The target is addiction module toxin RelE from Sphingobacteriales, and the binder is an antibody Fv made of a VH and a VL domain.

Target sequence: MHLEFLITEPFDNDMKSLLPVLQKRIKKTINSISGSLLNGKDKFTGRASMPHSFNLKDGLTSSLYLVEVGEGKKMIVAVDDDPIFDKLSLTLFRLVDNEKGDSVYKEIGQRLYKNQGLLK

Starting VH and VL, with residues numbered sequentially along each chain: VH: QVQLVQSGSELKKPGASVRISCKASGYNAMNNALNWVRQAPGQGLEWMGWIYFYIENITYAQAFTGRFVFSLDTSVNTAYLQINSLEAGDTAVYYCARSIKQQPFALDYWGQGTLVTVSS VL: QSALTQPPSASGSPGQSVTISCTGTSSDSGRFRSVSWYQQHPGSAPKLIIYEVSKRPSGVPDRFSGSKSGNTASLTVSGLQAEDEADYYCSSAGSTNTMVFGGGTKLTVL

Co-folded model of the target and the binder:
Amino acid sequence: MHLEFLITEPFDNDMKSLLPVLQKRIKKTINSISGSLLNGKDKFTGRASMPHSFNLKDGLTSSLYLVEVGEGKKMIVAVDDDPIFDKLSLTLFRLVDNEKGDSVYKEIGQRLYKNQGLLK
Amino acid sequence: QVQLVQSGSELKKPGASVRISCKASGYNAMNNALNWVRQAPGQGLEWMGWIYFYIENITYAQAFTGRFVFSLDTSVNTAYLQINSLEAGDTAVYYCARSIKQQPFALDYWGQGTLVTVSS
Amino acid sequence: QSALTQPPSASGSPGQSVTISCTGTSSDSGRFRSVSWYQQHPGSAPKLIIYEVSKRPSGVPDRFSGSKSGNTASLTVSGLQAEDEADYYCSSAGSTNTMVFGGGTKLTVL
């Protein structure tokens, strides 16, 4: 099992808006809490939530998480399991202020699942 | 156009340190892992570990968790391998190699190799 | 902990086919979806010739092919040519967040 990190351009733009010292702290936190996924323990050491449900086809469940990453920030990340290649792929969509977490999570999830044709 | 260009050969005494560079060009390294691979004279390939350029997620192979240090300078797209407290057994060619995006176990581009010779 | 076992040598005459094996333990069977093969000529860096068991990168001749059965992956070089004389390494996923190479096979063209 290994972690693959997939950084989106919007996430990079969000990160670049921060002072370099904050960028470094947030990256260290992401690395630290993502390691829990490899051990089969609580997702992101208990920092993850799913503040909105999506009505997905065929009984599918969302893989999208809202994760506290310190410095007053949360990230929106999809965690996709590929048991064929023994990997977890983490797609980092946005890095936002805590107070915007729920609304941006909902927006990203609606867009993501609409584009995949998965919304009812 | 993808290139990984490594620093030149090194002749060192036991107990010294060495730092090997690997400059990446011709691609966006944001989501690629860079691997370090050792090959002692007349021997096979030995995976030392990898680093993801953006998030700076590092994994070392178990045999290399000590005297070997991976680092990056993202301003010049350059990865570094530092070997501390050199031993005669560290004499080898050291390669950097790029993982294919989304297939980290396939190394599609390799540096030319850096020979490190450790002799008293 | 897992090792990939390759024969130390293989040989064939020009125009023949040669198959090189890469065997993991039974605990490695899931990892064989990520098997890669590398060719290395003396004094040169390795070159990727097969990934994901059987896929060829652009520019690799179709006389190089890969397959697997159970915990054994195979590289087949058909229509053997003199320039195919090289060392060949398999690789796969290792333990958690790691990778492993096989011991290598020296292919001699007779």

Every structure and every binding outcome described here was computed from structure-based models; none was measured in a laboratory.

## Trial 1: VH A29P + VH I55L

For VH A29P + VH I55L, the model expected binding to rise. Position 29 lies in CDR-H1, and neither the old Ala nor the new Pro had a steady contact with the target. Position 55 lies in CDR-H2. There, Ile55 had packed against target Phe5 on a strand and Lys27 and Ile30 on a helix, while its backbone hydrogen-bonded to target Asn31. Leu55 kept all of this and added target Ile7. The extra nonpolar contact probably helped, though the Pro was not tested separately. Both substitutions were carried forward into the new parent.

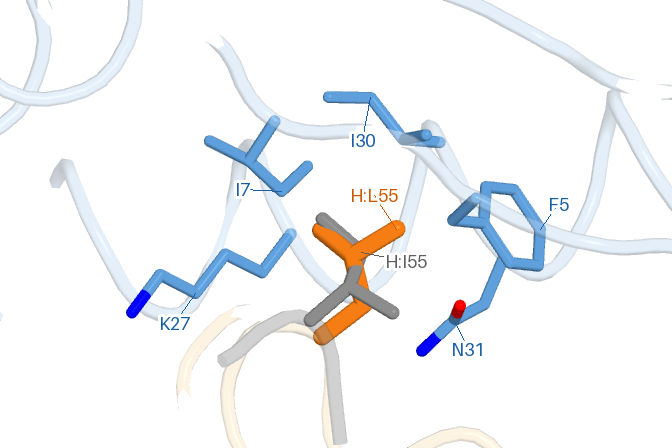
Close-up of VH I55L with target Phe5, Ile7, Lys27, Ile30 and Asn31; the old side chain is gray, the new one orange and the target's residues blue. Only one of the repeated predictions is pictured each time, with dashes for its possible hydrogen bonds; the text counts only contacts that most of the models share.

## Trial 2: VH Y54L + VH L55S

Relative to the parent, VH Y54L + VH L55S seemed to disfavor complex formation with the target strongly, according to the prediction. Both residues sit in CDR-H2. In the parent, Tyr54 packed on target Ile7, Phe11, Asp12, Met15 and Lys27, with a side-chain hydrogen bond to Asp12 and a backbone one to Lys27. Leu55 covered the nonpolar patch beside it. The model gave no reliable placement for the variant, so its new contacts cannot be read. One plausible reason for the drop is that Leu54 cannot make Tyr's hydrogen bond and Ser55 offers little nonpolar surface. The parent stayed as it was.

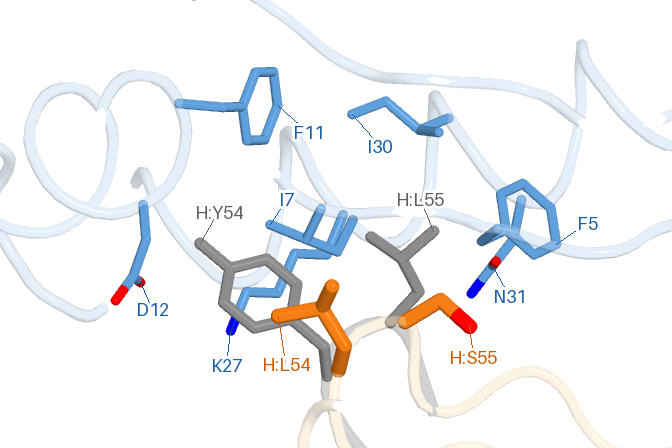
Close-up of VH Y54L + VH L55S, laid onto the earlier design's pose, with target Phe5, Ile7, Phe11, Asp12, Lys27, Ile30 and Asn31.

## Trial 3: VH L55I + VH E56Q

Per the prediction, VH L55I + VH E56Q appeared to compromise binding by a large margin. The first substitution restored the starting residue at position 55; the second removed a negative charge from its CDR-H2 neighbor. Ile55 still packed on target Phe5, Ile7 and Ile30, and now on Asn31, but it lost its contact with Lys27 and its backbone hydrogen bond to Asn31. Residue 56 only grazed target Asn31 before and after. Nearby, Tyr54 lost its backbone hydrogen bond to Lys27. The lost hydrogen bonds may account for part of the fall, but the two substitutions cannot be separated. Leu55 and Glu56 were retained.

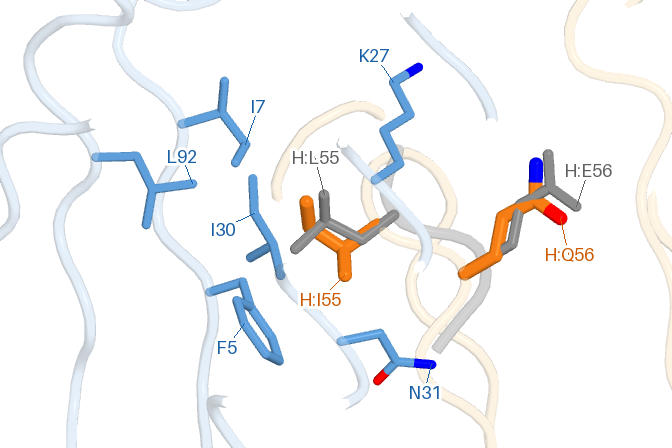
Close-up of VH L55I + VH E56Q with target Phe5, Lys27, Ile30, Asn31 and Leu92.

## Trial 4: VH N57F + VL S34Y

Predicted binding after VH N57F + VL S34Y was better than that of the parent. In CDR-H2, Asn57 had packed on target Phe5 and Asn31 and hydrogen-bonded to Asn31. Phe57 gave up that hydrogen bond but reached across target Leu3, Phe5, Asn31, Ser34 and Gly35. In CDR-L1, Ser34 had made only a marginal contact with target Phe85; Tyr34 packed on it and hydrogen-bonded to its backbone. Some contacts disappeared, including that of VH Leu55 with Lys27. The two larger aromatic side chains probably gained more nonpolar contact than was lost, but their shares are unknown. Both joined the parent.

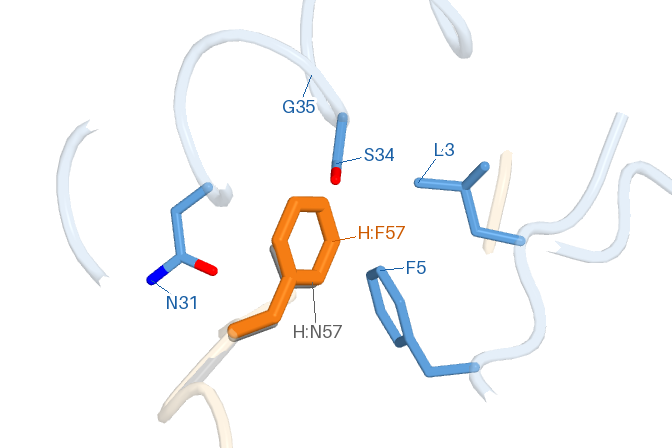
Close-up of VH N57F with target Leu3, Phe5, Asn31, Ser34 and Gly35.

## Trial 5: VH Y52A + VH L55K

Upon VH Y52A + VH L55K, the complex with the target was predicted to form far less readily. Both positions are in CDR-H2. Tyr52 had packed on target Phe5 and hydrogen-bonded to the backbone of Leu3, while Leu55 packed on Phe5, Ile7 and Ile30. No dependable pose came out for the variant, so what replaced these contacts is unknown. A likely reason is that Ala52 is too small to replace the Tyr, while Lys55 puts a charge where the target surface is largely nonpolar. Neither substitution was kept.

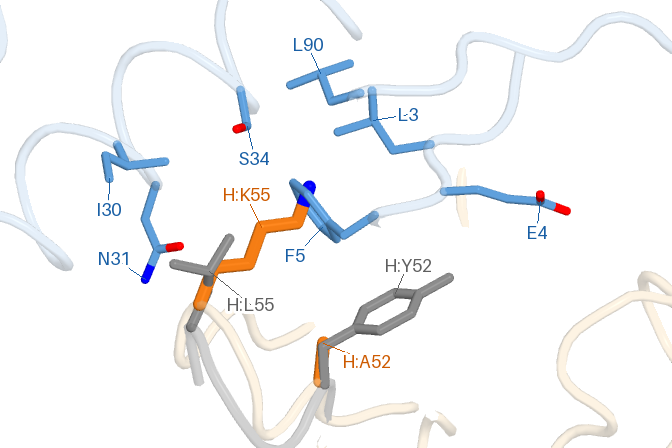
Close-up of VH Y52A + VH L55K, laid onto the earlier design's pose, with target Leu3, Phe5, Ile30, Asn31 and Leu90.

## Trial 6: VH N31I + VL R33I

For VH N31I + VL R33I, the model expected binding to fall sharply. In CDR-H1, Asn31 had packed on target Leu6 and Ile7 and hydrogen-bonded through its side chain to the backbone of Ile7. Ile31 had no steady contact at all. In CDR-L1, Arg33 had packed on target Ile84 and Phe85, whereas Ile33 kept only Phe85. VH Met30 and Leu55 also lost their contacts with Ile7. Ile cannot make the side-chain hydrogen bond that Asn did, which may be one cause, although the VL change could have contributed. The parent kept Asn31 and Arg33.

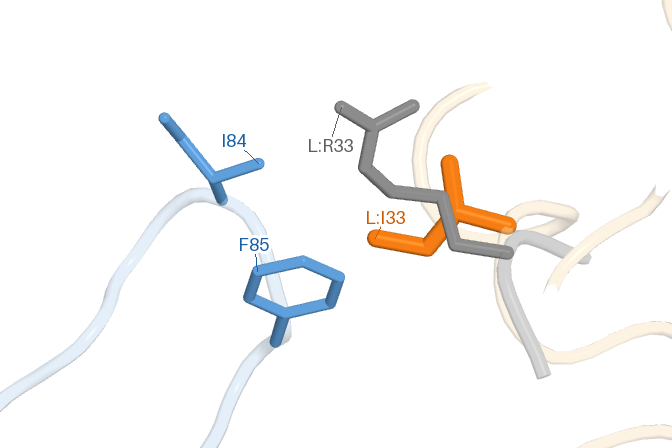
Close-up of VL R33I with target Ile84 and Phe85.

## Trial 7: VH Y52F + VL G30R + VL S95G

Relative to the parent, VH Y52F + VL G30R + VL S95G seemed to favor complex formation with the target, again as a prediction. In CDR-H2, Phe52 lost Tyr's hydrogen bond to the backbone of target Leu3, but kept Phe5 and added Ile7. In CDR-L1, Gly30 had only grazed target Ile84; Arg30 packed on Ile84 and Asp86, formed a salt bridge with Asp86 and hydrogen-bonded to the backbone of Pro83. In CDR-L3, residue 95 went from no steady contact to a slight one with His2. The new pairing of opposite charges is a reasonable explanation, but no single substitution was isolated. All three were carried forward.

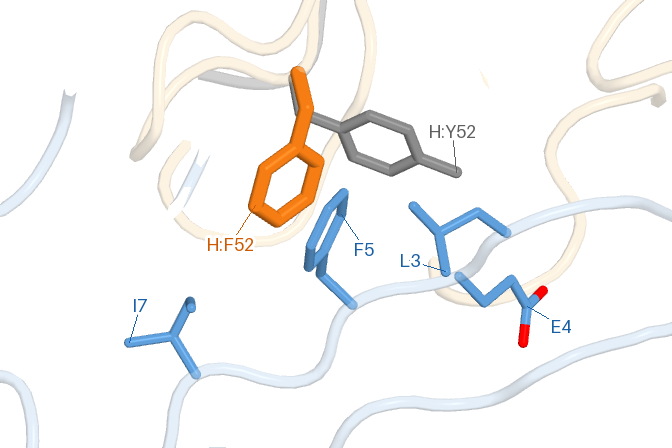
Close-up of VH Y52F with target Leu3, Glu4, Phe5 and Ile7.

## Trial 8: VH F52S + VL N97R

Per the prediction, VH F52S + VL N97R appeared to compromise binding severely. Phe52, in CDR-H2, had packed on target Phe5 and Ile7; Ser52 made no steady contact. In CDR-L3, Arg97 kept two of Asn97's hydrogen bonds, to His2 and to the backbone of Leu3, and packed on Leu38, but lost the backbone-to-backbone hydrogen bond with Met1. VH Leu55 and Phe57 each dropped a nonpolar contact as well. Replacing an aromatic ring with a small polar group probably weakened the CDR-H2 packing. The parent was unchanged.

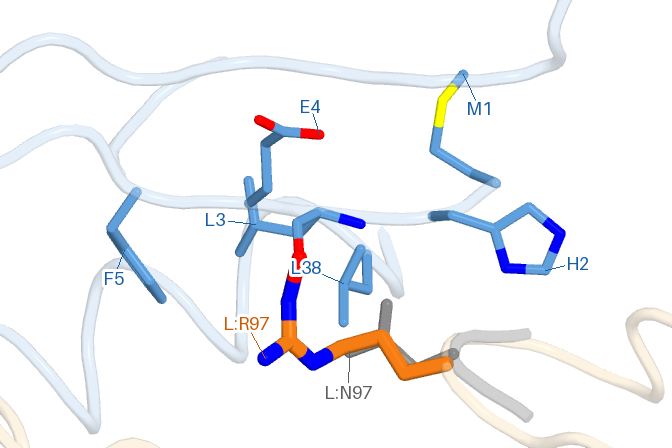
Close-up of VL N97R with target Met1, His2, Leu3 and Leu38.

## Trial 9: VH N31Q + VL R30A

Predicted binding after VH N31Q + VL R30A was worse than that of the parent. In CDR-H1, Gln31 retained the hydrogen bond to the backbone of target Ile7 and its packing there, but lost Leu6. In CDR-L1, Ala30 had no steady contact, so the salt bridge with target Asp86 and the hydrogen bond to the backbone of Pro83 both vanished. VH Met30 and Leu55 also lost Ile7. Losing Arg's positive charge beside Asp86 is a likely contributor, with Gln31 a possible second. Asn31 and Arg30 stayed.

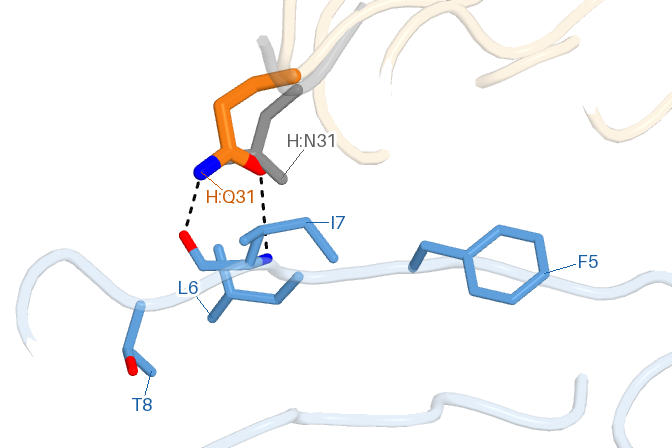
Close-up of VH N31Q with target Phe5, Leu6, Ile7 and Thr8.

## Trial 10: VH Q103P + VH F105Y + VL G94E

Upon VH Q103P + VH F105Y + VL G94E, the complex with the target was predicted to form less readily. In CDR-H3, residue 103 shifted from a marginal contact with target Glu4 to one with His2, and Tyr105 lost the packing on His2 that Phe105 had made. In CDR-L3, Gly94's slight contact with His2 also went. There were gains: VH Gln102 hydrogen-bonded to the backbone of Phe5, and VL Asn97 packed on His2. The contacts therefore point both ways and do not clearly explain the result. None of the three was kept.

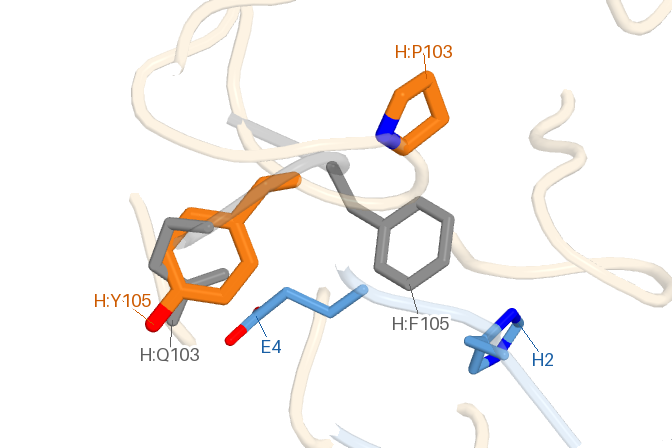
Close-up of VH Q103P + VH F105Y with target His2 and Glu4.

## Trial 11: VH Q102Y + VL A93D + VL N97L

For VH Q102Y + VL A93D + VL N97L, the model expected binding to fall by a wide margin. In CDR-H3, Tyr102 packed on target Leu6, where Gln102 had made only marginal contacts. In CDR-L3, Asp93 kept Ala93's packing on His2 and added a hydrogen bond to it. Leu97 packed on His2, Leu3 and Leu38, but lost the hydrogen bonds to Met1 and to the backbone of Leu3. Leu's side chain cannot hydrogen-bond, so the extra packing may not have repaid that loss. The parent kept all three original residues.

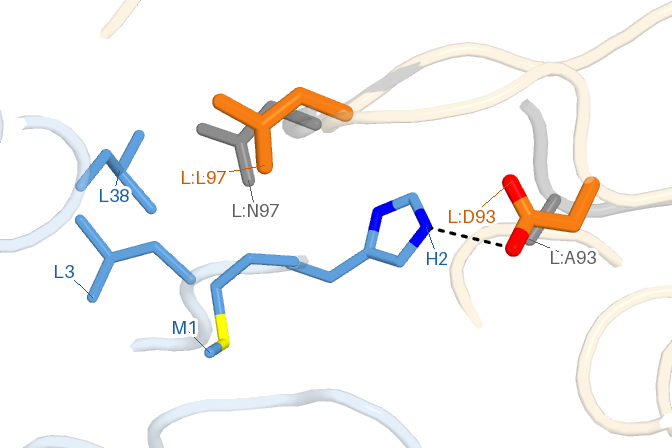
Close-up of VL A93D + VL N97L with target Met1, His2, Leu3 and Leu38.

## Trial 12: VH F52Y + VH Y54V + VL G94Y

Relative to the parent, VH F52Y + VH Y54V + VL G94Y seemed to disfavor complex formation with the target strongly, as modelled. Tyr52 regained the hydrogen bond to the backbone of target Leu3 but lost Ile7. Val54 kept Ile7 and the backbone hydrogen bond to Lys27, but lost Phe11, Asp12 and the side-chain hydrogen bond to Asp12. VL Tyr94 had no steady contact, and VL Arg30 no longer packed on Ile84 or Asp86. A new salt bridge between VH Glu56 and target Lys27 did not rescue the variant. Val's smaller, nonpolar side chain is a likely part of the problem. Nothing was carried forward.

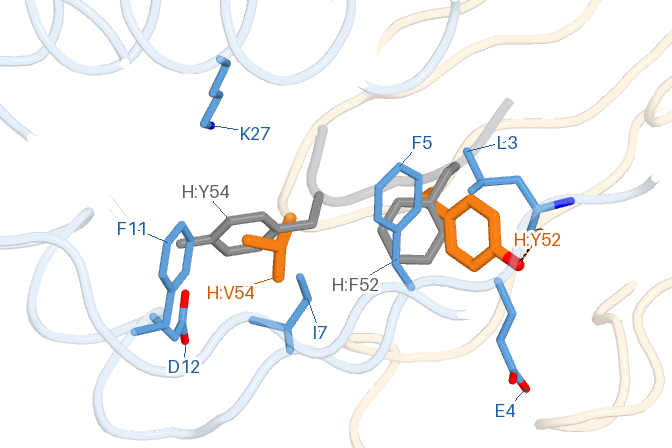
Close-up of VH F52Y + VH Y54V with target Leu3, Phe5, Ile7, Phe11, Asp12 and Lys27.

## Trial 13: VH Y54T + VL R33L + VL T96L

Per the prediction, VH Y54T + VL R33L + VL T96L appeared to compromise binding heavily. In the parent, VH Tyr54 bridged target Ile7 and the helical residues Phe11, Asp12 and Lys27; VL Arg33 packed on Ile84 and Phe85, and VL Thr96 on Leu38. The variant had no trustworthy pose, so its contacts offer no explanation. Thr54 does keep a hydroxyl group but lacks Tyr's aromatic ring, which may matter here. The parent was left alone.

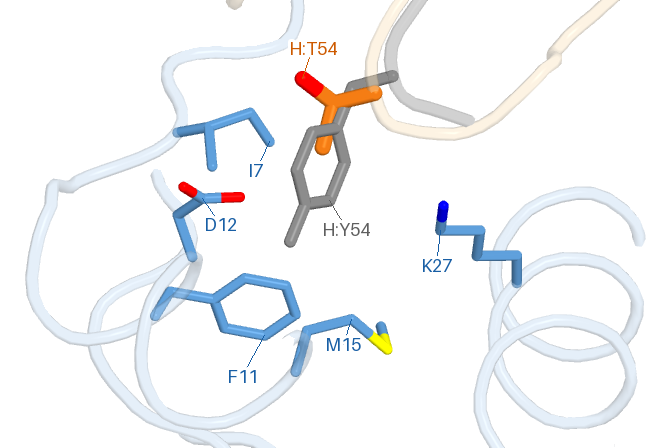
Close-up of VH Y54T with target Ile7, Phe11, Asp12, Met15 and Lys27.

## Trial 14: VH Y54V + VH F57W + VH F105N

Predicted binding after VH Y54V + VH F57W + VH F105N was far worse than that of the parent. Val54 again lost target Phe11, Asp12 and the hydrogen bond to Asp12. Trp57 held Leu3 and Phe5 and gained Leu38, but gave up Asn31, Ser34 and Gly35. In CDR-H3, Asn105 lost Phe105's packing on His2. The loss of aromatic surface at positions 54 and 105 may have contributed, though the three effects cannot be divided. The parent was retained.

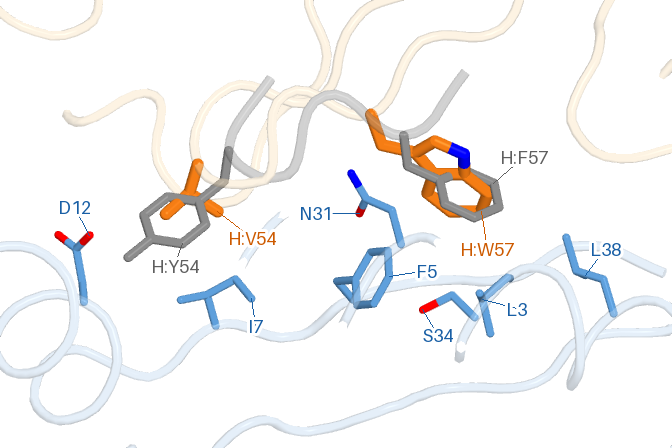
Close-up of VH Y54V + VH F57W with target Leu3, Phe5, Ile7, Asp12, Asn31, Ser34 and Leu38.

The overall best was therefore the parent set in Trial 7, which carries VH A29P, I55L, N57F and Y52F with VL S34Y, G30R and S95G. It was predicted to bind far better than the starting design.

Final VH and VL: VH: QVQLVQSGSELKKPGASVRISCKASGYNPMNNALNWVRQAPGQGLEWMGWIFFYLEFITYAQAFTGRFVFSLDTSVNTAYLQINSLEAGDTAVYYCARSIKQQPFALDYWGQGTLVTVSS VL: QSALTQPPSASGSPGQSVTISCTGTSSDSRRFRYVSWYQQHPGSAPKLIIYEVSKRPSGVPDRFSGSKSGNTASLTVSGLQAEDEADYYCSSAGGTNTMVFGGGTKLTVL

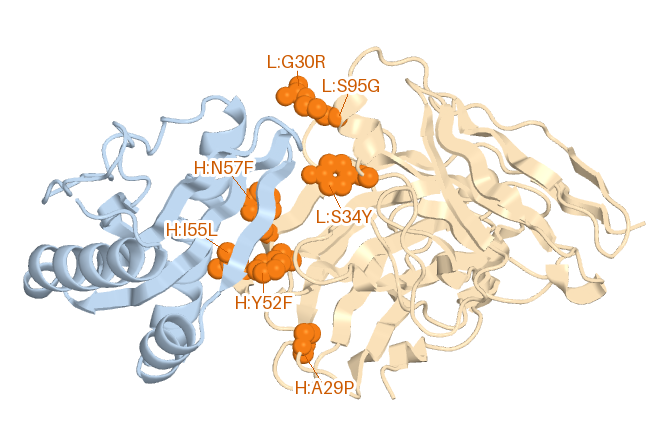
The whole final complex, with the target pale blue, the binder pale orange and the side chains that differ from the start shown as orange spheres.

## What this target wants from a binder

The predictions favored a CDR-H2 that lays nonpolar and aromatic side chains over target Leu3, Phe5, Ile7 and Ile30. Leu suited VH position 55, while variants with Ser, Lys or a return to Ile fell. Phe suited positions 52 and 57; Ala, Ser or Tyr at 52, and Trp at 57, appeared only in losing variants. Tyr54 combined packing with a hydrogen bond to Asp12, and every variant with Leu, Val or Thr there dropped sharply.

Around this core, the predictions favored polar groups that meet the target's backbone: VH Asn31 at Ile7 and VL Asn97 at Leu3. On the VL side, they favored Arg30 opposite the negative charge of Asp86, with Arg33 and Tyr34 near Phe85. VH Phe105 against His2 also looked worth keeping.

What to avoid, then, is shrinking or charging the CDR-H2 core, or trading the hydrogen-bonding Asn residues for purely nonpolar ones. Most of these substitutions were tested in combination, so the evidence for any single position remains suggestive, and all of it is computed.